The target is a WD domain, G-beta repeat protein from Ancylostoma.

Target sequence: MYCEFIDDKLLASSSNGFNGYGCEISIWDIRTRKLLRELRGHEGSVPCVAGLTQQVTLKKLLMSVSMDRSIRIWNIEDGGTLLLQRFSAIPE

Starting binder: MKLSKDFILLERFNVKILGRPYIIEMWVNKKKKFEVLVLRLISKKTGKYFEFLFKLPKRKKSH

Predicted complex (target, then binder):
Amino acid sequence: MYCEFIDDKLLASSSNGFNGYGCEISIWDIRTRKLLRELRGHEGSVPCVAGLTQQVTLKKLLMSVSMDRSIRIWNIEDGGTLLLQRFSAIPE
Amino acid sequence: MKLSKDFILLERFNVKILGRPYIIEMWVNKKKKFEVLVLRLISKKTGKYFEFLFKLPKRKKSH
Repeated sequence: MYCEFIDDKLLASSSNGFNGYGCEISIWDIRTRKLLRELRGHEGSVPCVAGLTQQVTLKKLLMSVSMDRSIRIWNIEDGGTLLLQRFSAIPE
Repeated sequence: MKLSKDFILLERFNVKILGRPYIIEMWVNKKKKFEVLVLRLISKKTGKYFEFLFKLPKRKKSH
């Protein structure tokens, strides 16, 4: 399970999932400790998440990397996928 | 701006996010106990970038 702060209000978490089970990214309100949304789409574990703000639009985004060999960029506010980019396998 | 000589560029992608052009770069370096994956998200219009470093343990796939 991986946890990363997105900012001072939001925490992202993910677990070691397989075949779609446990592969969602959970967004939590840090103060209330309530689950705000789940980001669904990855089909493998998600060991890497990071928050960023797109400079010109000021949109809060999340970048994630999954063992399904994809990178996703998400709009944190609505949970929508803004980019799905597949990549070659990382050498083992 | 540039990664050390210990990193090898795996892939580079041209993408658009909310109408703006970016480059995603994936770099890898192997350390004794784990792989280090670096992602860069580079604005093509400004050259500014976000850089994310991830430590992935080495493991053998079984199955």

None of these binders has been made or tested, so every structure and outcome is a computed prediction.

We begin with L18I+L41R, which sharply decreases the binder's predicted affinity for the target. In the parent sequence, Leu18 rests against target Gln54, Lys59 and Leu82, while binder Leu41, on the third strand, meets target Leu52, Met63 and Ile73. The variant cannot be placed reliably on the target. A charged arginine probably suits that greasy patch poorly, but we cannot separate the two changes.

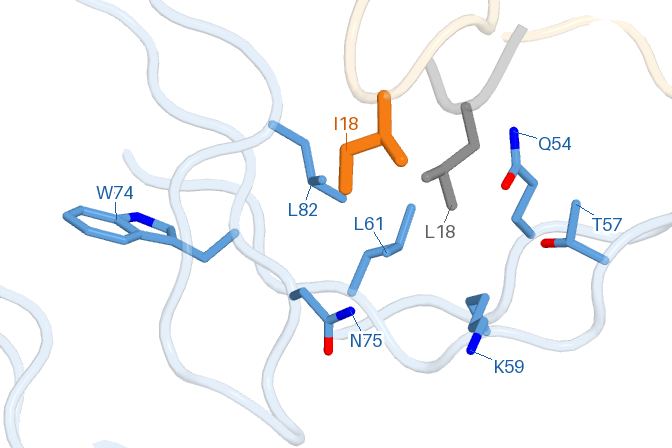
L18I, overlaid on the parent pose near target Gln54, Lys59 and Leu82, with the old side chain gray, the new one orange and target residues blue. Each close-up shows one of several predicted models, with close polar atoms joined by dashes; the text goes by what most predictions agree on, which may be fewer bonds.

Next is K30Q+L41I, and predicted affinity falls far below that of the parent sequence. Binder Lys30 starts out touching target Pro91, and again the variant has no dependable bound arrangement. Isoleucine keeps position 41 hydrophobic but branches closer to the backbone, so shape may matter there, although Gln30 could also be responsible.

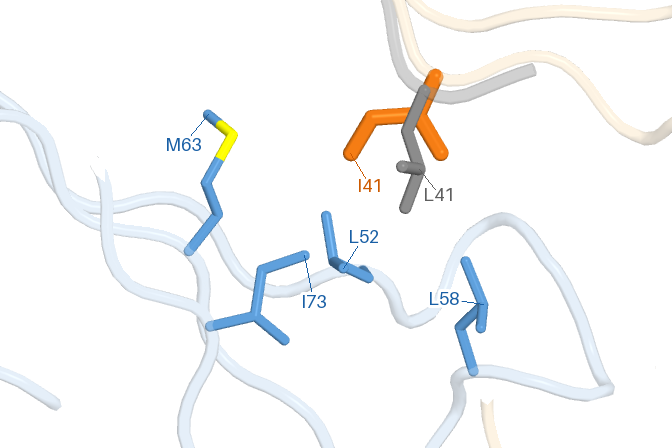
L41I beside target Leu52, Met63 and Ile73.

Set R20V against the parent sequence, and its modelled binding is superior. Arg20, on the binder's second strand, touches target Val56; valine keeps that contact and adds target Gln54. A small, branched side chain generally suits a strand and may fit more neatly here. Binder Ile17 also gains target Leu61 and Leu82, though binder Glu11 loses a hydrogen bond. We carry R20V forward.

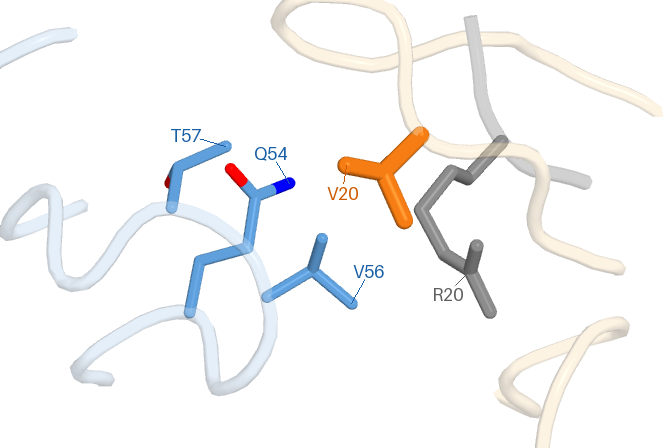
R20V with target Gln54, Val56 and Thr57.

If you make L37E in this binder, predicted binding stays about where it is. Leu37, on the third strand, lies against target Val65 and Phe87, whereas glutamate finds no lasting partner. Binder Glu11 recovers hydrogen bonds to target Ser88, which may offset the loss. We keep Leu37.

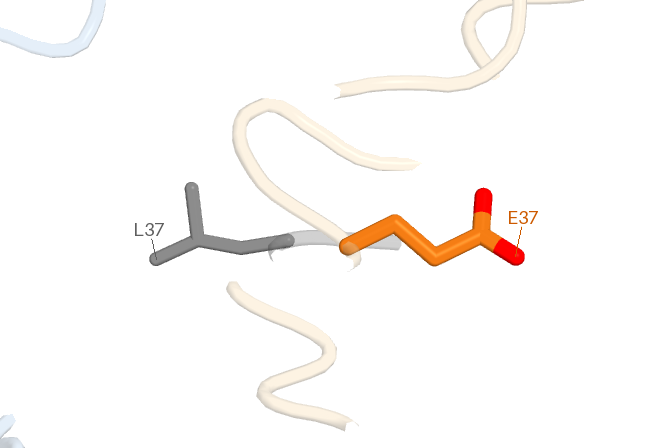
L37E, with the parent binder overlaid on the new pose and no target residue close enough to draw.

Now the change is M26Y, and the predicted outcome is a decline in binding. Met26, on the binder's second strand, reaches target Ile71, Gln85 and Phe87. Tyrosine retains only Phe87, and the binder shifts on the target. A flexible methionine seems to fit this space better than a rigid ring, so it stays.

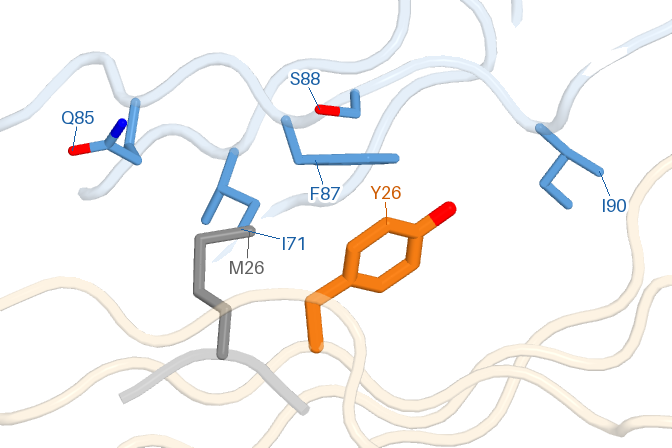
M26Y among target Ile71, Gln85 and Phe87.

Within the binder, F50Q+F52W increases predicted affinity. Both positions lie on the fourth strand. Binder Phe50 leans on target Leu52, which Gln50 only grazes, while binder Trp52 covers the same target residues as the phenylalanine it replaces: Ala50, Leu52 and Met63. The binder also repositions, and its Glu11 regains target Phe87 and hydrogen bonds to target Ser88. This trial alone cannot assign the credit, and both changes enter the parent sequence.

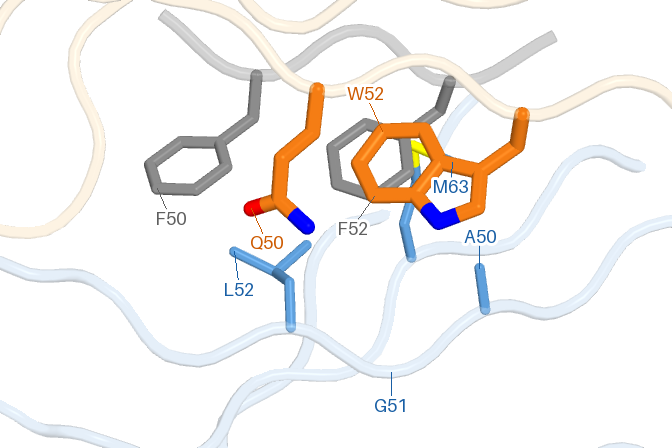
F50Q+F52W with target Ala50, Gly51, Leu52 and Met63.

With F54M on the binder, computed affinity decreases relative to the parent sequence. Phe54, further along the fourth strand, contacts target Cys48 and Val49. Methionine keeps Cys48 but trades Val49 for target Val65, which binder Leu37 stops touching. The flat ring apparently offers something that hydrophobicity alone does not, and we retain it.

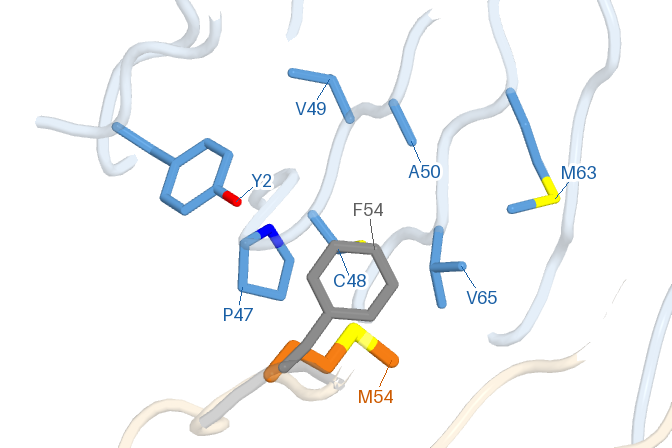
F54M near target Cys48, Val49 and Val65.

We compare F13Y+I17V with the parent sequence and find its predicted binding far inferior. Both changes are on the binder's first strand. Tyr13 keeps the contacts with target Gln85 and Phe87 and adds a hydrogen bond to the backbone of target Arg86. Binder Val17 preserves the backbone hydrogen bond to target Gln54 and the contact with target Ile73, and adds target Leu82. These local contacts do not explain the drop, though some packing is lost elsewhere. Neither change is kept.

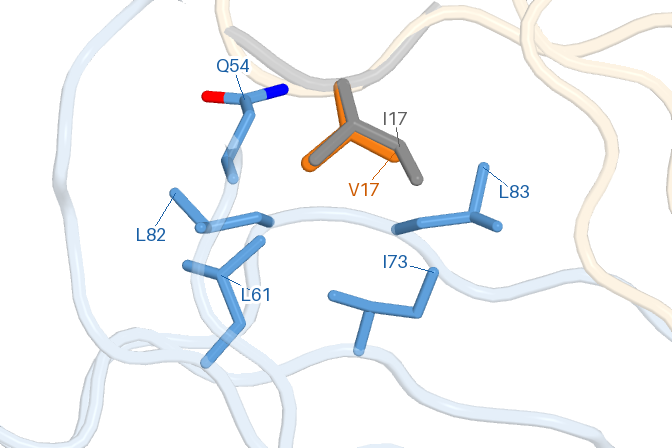
I17V with target Gln54, Ile73 and Leu82.

If you make F13Y by itself, predicted binding goes down steeply. Here the binder's ring still touches target Gln85 but loses target Phe87. The added hydroxyl is therefore enough to do the damage, leaving the effect of I17V unknown. Since tyrosine fares badly with or without the Phe87 contact, the cost may lie in accommodating a polar tip. In both trials, binder Leu37 and Phe54 also lose target Val65 and Val49, respectively.

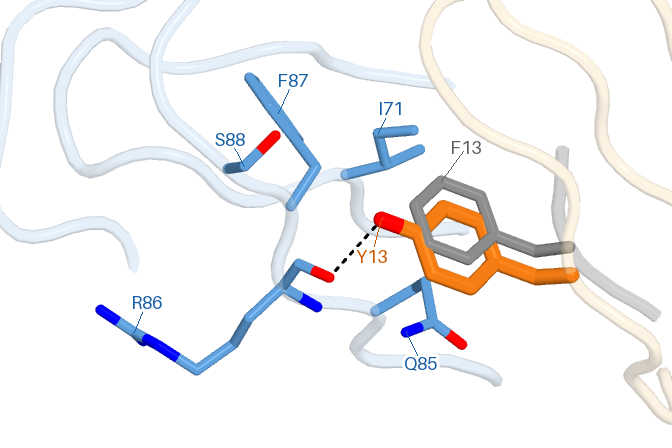
F13Y beside target Gln85, Arg86 and Phe87.

We turn to E11R, and the prediction is a decline in binding. Glu11, on the binder's first strand, nestles against target Phe87 and Ser88 and hydrogen-bonds to both the backbone and side chain of that serine. Arginine merely brushes target Gln85 and Arg86. A carboxylate accepts hydrogen bonds whereas arginine donates them, which plausibly explains why it cannot substitute. Glu11 stays.

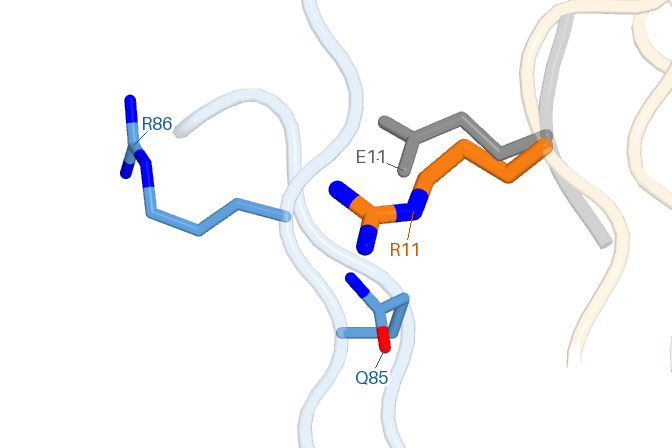
E11R near target Gln85 and Arg86, with the parent binder overlaid on the new pose.

The F54D+R59K pair greatly decreases the binder's expected affinity. Aspartate at position 54 keeps target Cys48 but loses target Val49, as methionine does. In a binder loop, Arg59 forms a salt bridge with target Glu92, while lysine only skims target Met67. Either replacing the ring with a charge or losing the bridge could hurt, and we take neither change.

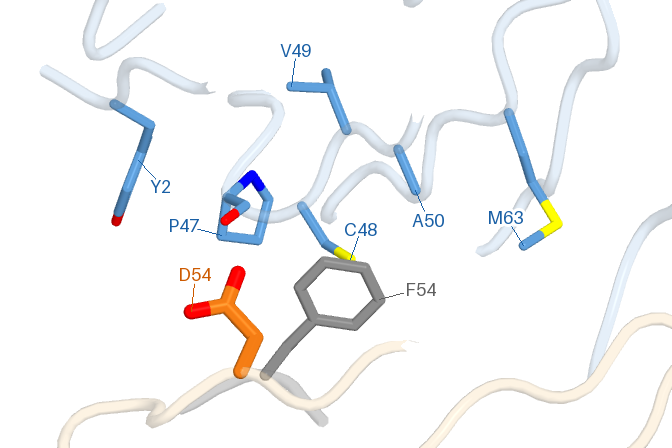
F54D near target Pro47, Cys48 and Val49.

For the variant K30P, predicted affinity increases relative to the parent sequence. By this stage binder Lys30 has no persistent contact with the target, and proline makes none either, so contacts do not explain the gain. Proline restricts the backbone and may steady this loop in a useful shape. K30P joins the parent sequence.

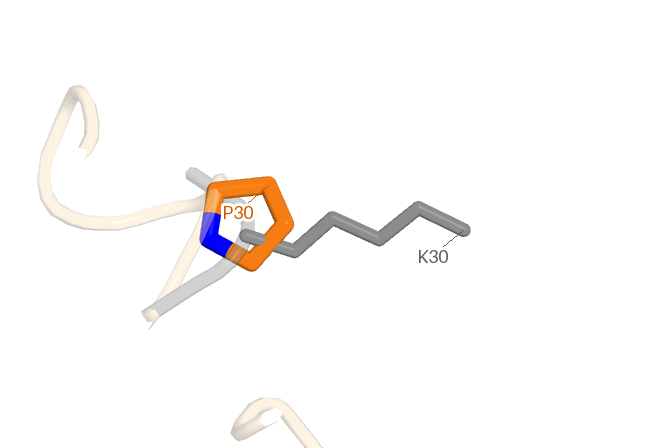
K30P, with no target residue near enough to show.

Set against that parent sequence, E35Y has inferior modelled binding. Glu35, in a binder loop, has no regular partner on the target. Tyrosine lies against target Pro91 and hydrogen-bonds to its backbone and to target Glu92. However, binder Phe34 loses those same residues, so the new ring may simply displace a useful neighbour. We keep Glu35.

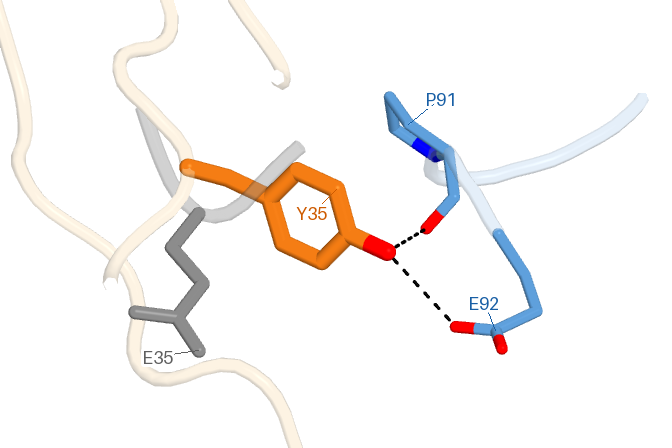
E35Y with target Pro91 and Glu92.

If you make W52F, predicted binding essentially stays put. Either ring at this binder position covers target Ala50, Leu52 and Met63. Because this reverses half of F50Q+F52W, it suggests that the earlier gain owes more to Gln50 than to the larger ring. Trp52 remains in the parent sequence.

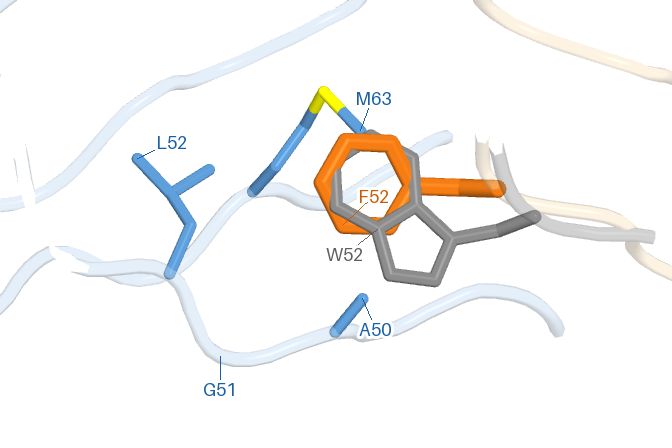
W52F against target Ala50, Leu52 and Met63.

The next change is L18F, and the computed outcome is a large decline in binding. In this binder loop, phenylalanine keeps leucine's target partners, Gln54, Lys59 and Leu82, and adds Leu61 and Asn75. Yet binder Glu11 loses target Phe87 and its hydrogen bonds to target Ser88. Extra bulk at one end of the first strand may disturb the other end, and Leu18 stays.

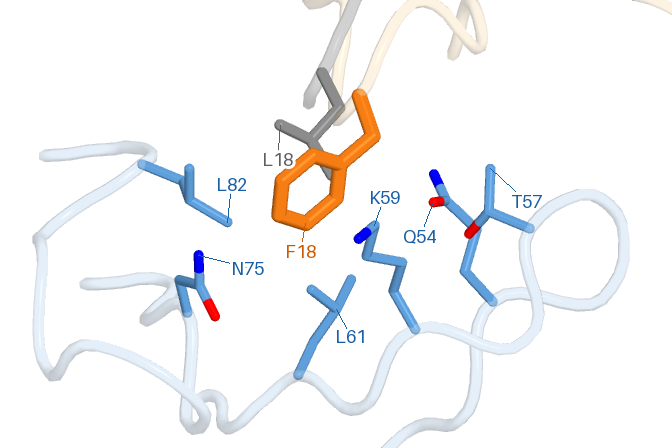
L18F among target Gln54, Lys59, Leu61, Asn75 and Leu82.

Within the binder, S43L does not appreciably alter predicted affinity. Neither serine nor leucine at this third-strand position holds a contact with the target, so the added hydrophobic surface presumably has nothing to bury against. We keep Ser43.

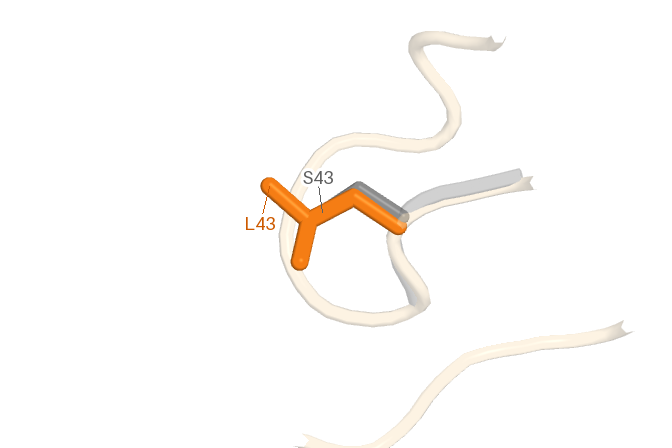
S43L, with no target residue within drawing range.

Take E11R on the parent sequence that now carries Pro30, and predicted affinity is much lower. Binder Arg11 touches target Gln85, giving up glutamate's hold on target Phe87 and Ser88. The binder shifts, and its Phe13, Val15 and Ile17 lose target Phe87, Leu83 and Ile73, respectively. The same losses accompany the earlier E11R trial, suggesting that Glu11 helps seat the whole strand.

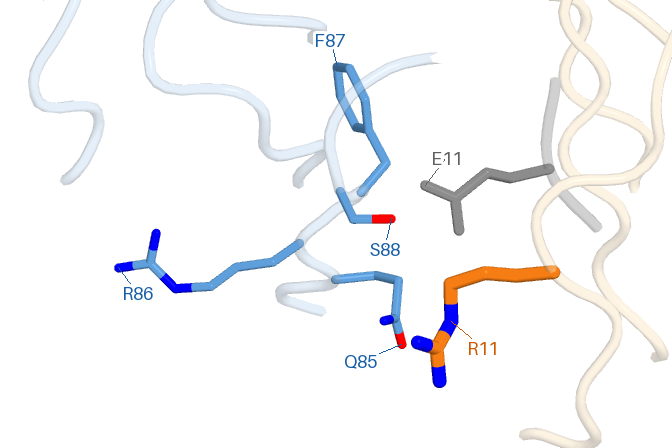
E11R with target Gln85, Arg86, Phe87 and Ser88.

The best design overall is therefore R20V+K30P+F50Q+F52W. It has a confidently modelled interface and is predicted to bind far better than the starting binder.

Final sequence: MKLSKDFILLERFNVKILGVPYIIEMWVNPKKKFEVLVLRLISKKTGKYQEWLFKLPKRKKSH

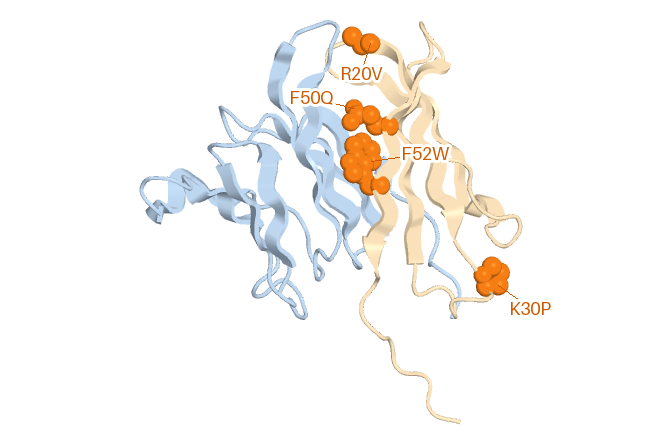
The whole final complex, with the target pale blue, the binder pale orange and the side chains that differ from the start as orange spheres.

So what does this target want? On the binder's first strand, the predictions favor Glu11 for hydrogen bonding to target Ser88 and a plain phenylalanine at 13. Binder Val15 and Ile17 continue the hydrophobic surface, with the Ile17 backbone bonded to target Gln54. Beyond that strand, they favor leucine at 18, compact valine at 20 and flexible methionine at 26. On the fourth strand, they favor phenylalanine at 54 and accept either phenylalanine or tryptophan at 52. Binder Pro30, and probably Gln50, help with little or no direct contact.

The predictions argue against arginine at binder position 11, tyrosine at 13, 26 or 35, phenylalanine at 18, and giving up the ring at 54. Binder Leu41 is safest left alone, although it changes only in pairs and is not among the final contacts. Above all, they favor preserving the fit across the whole interface, since a side chain that gains contacts of its own can cost other residues theirs.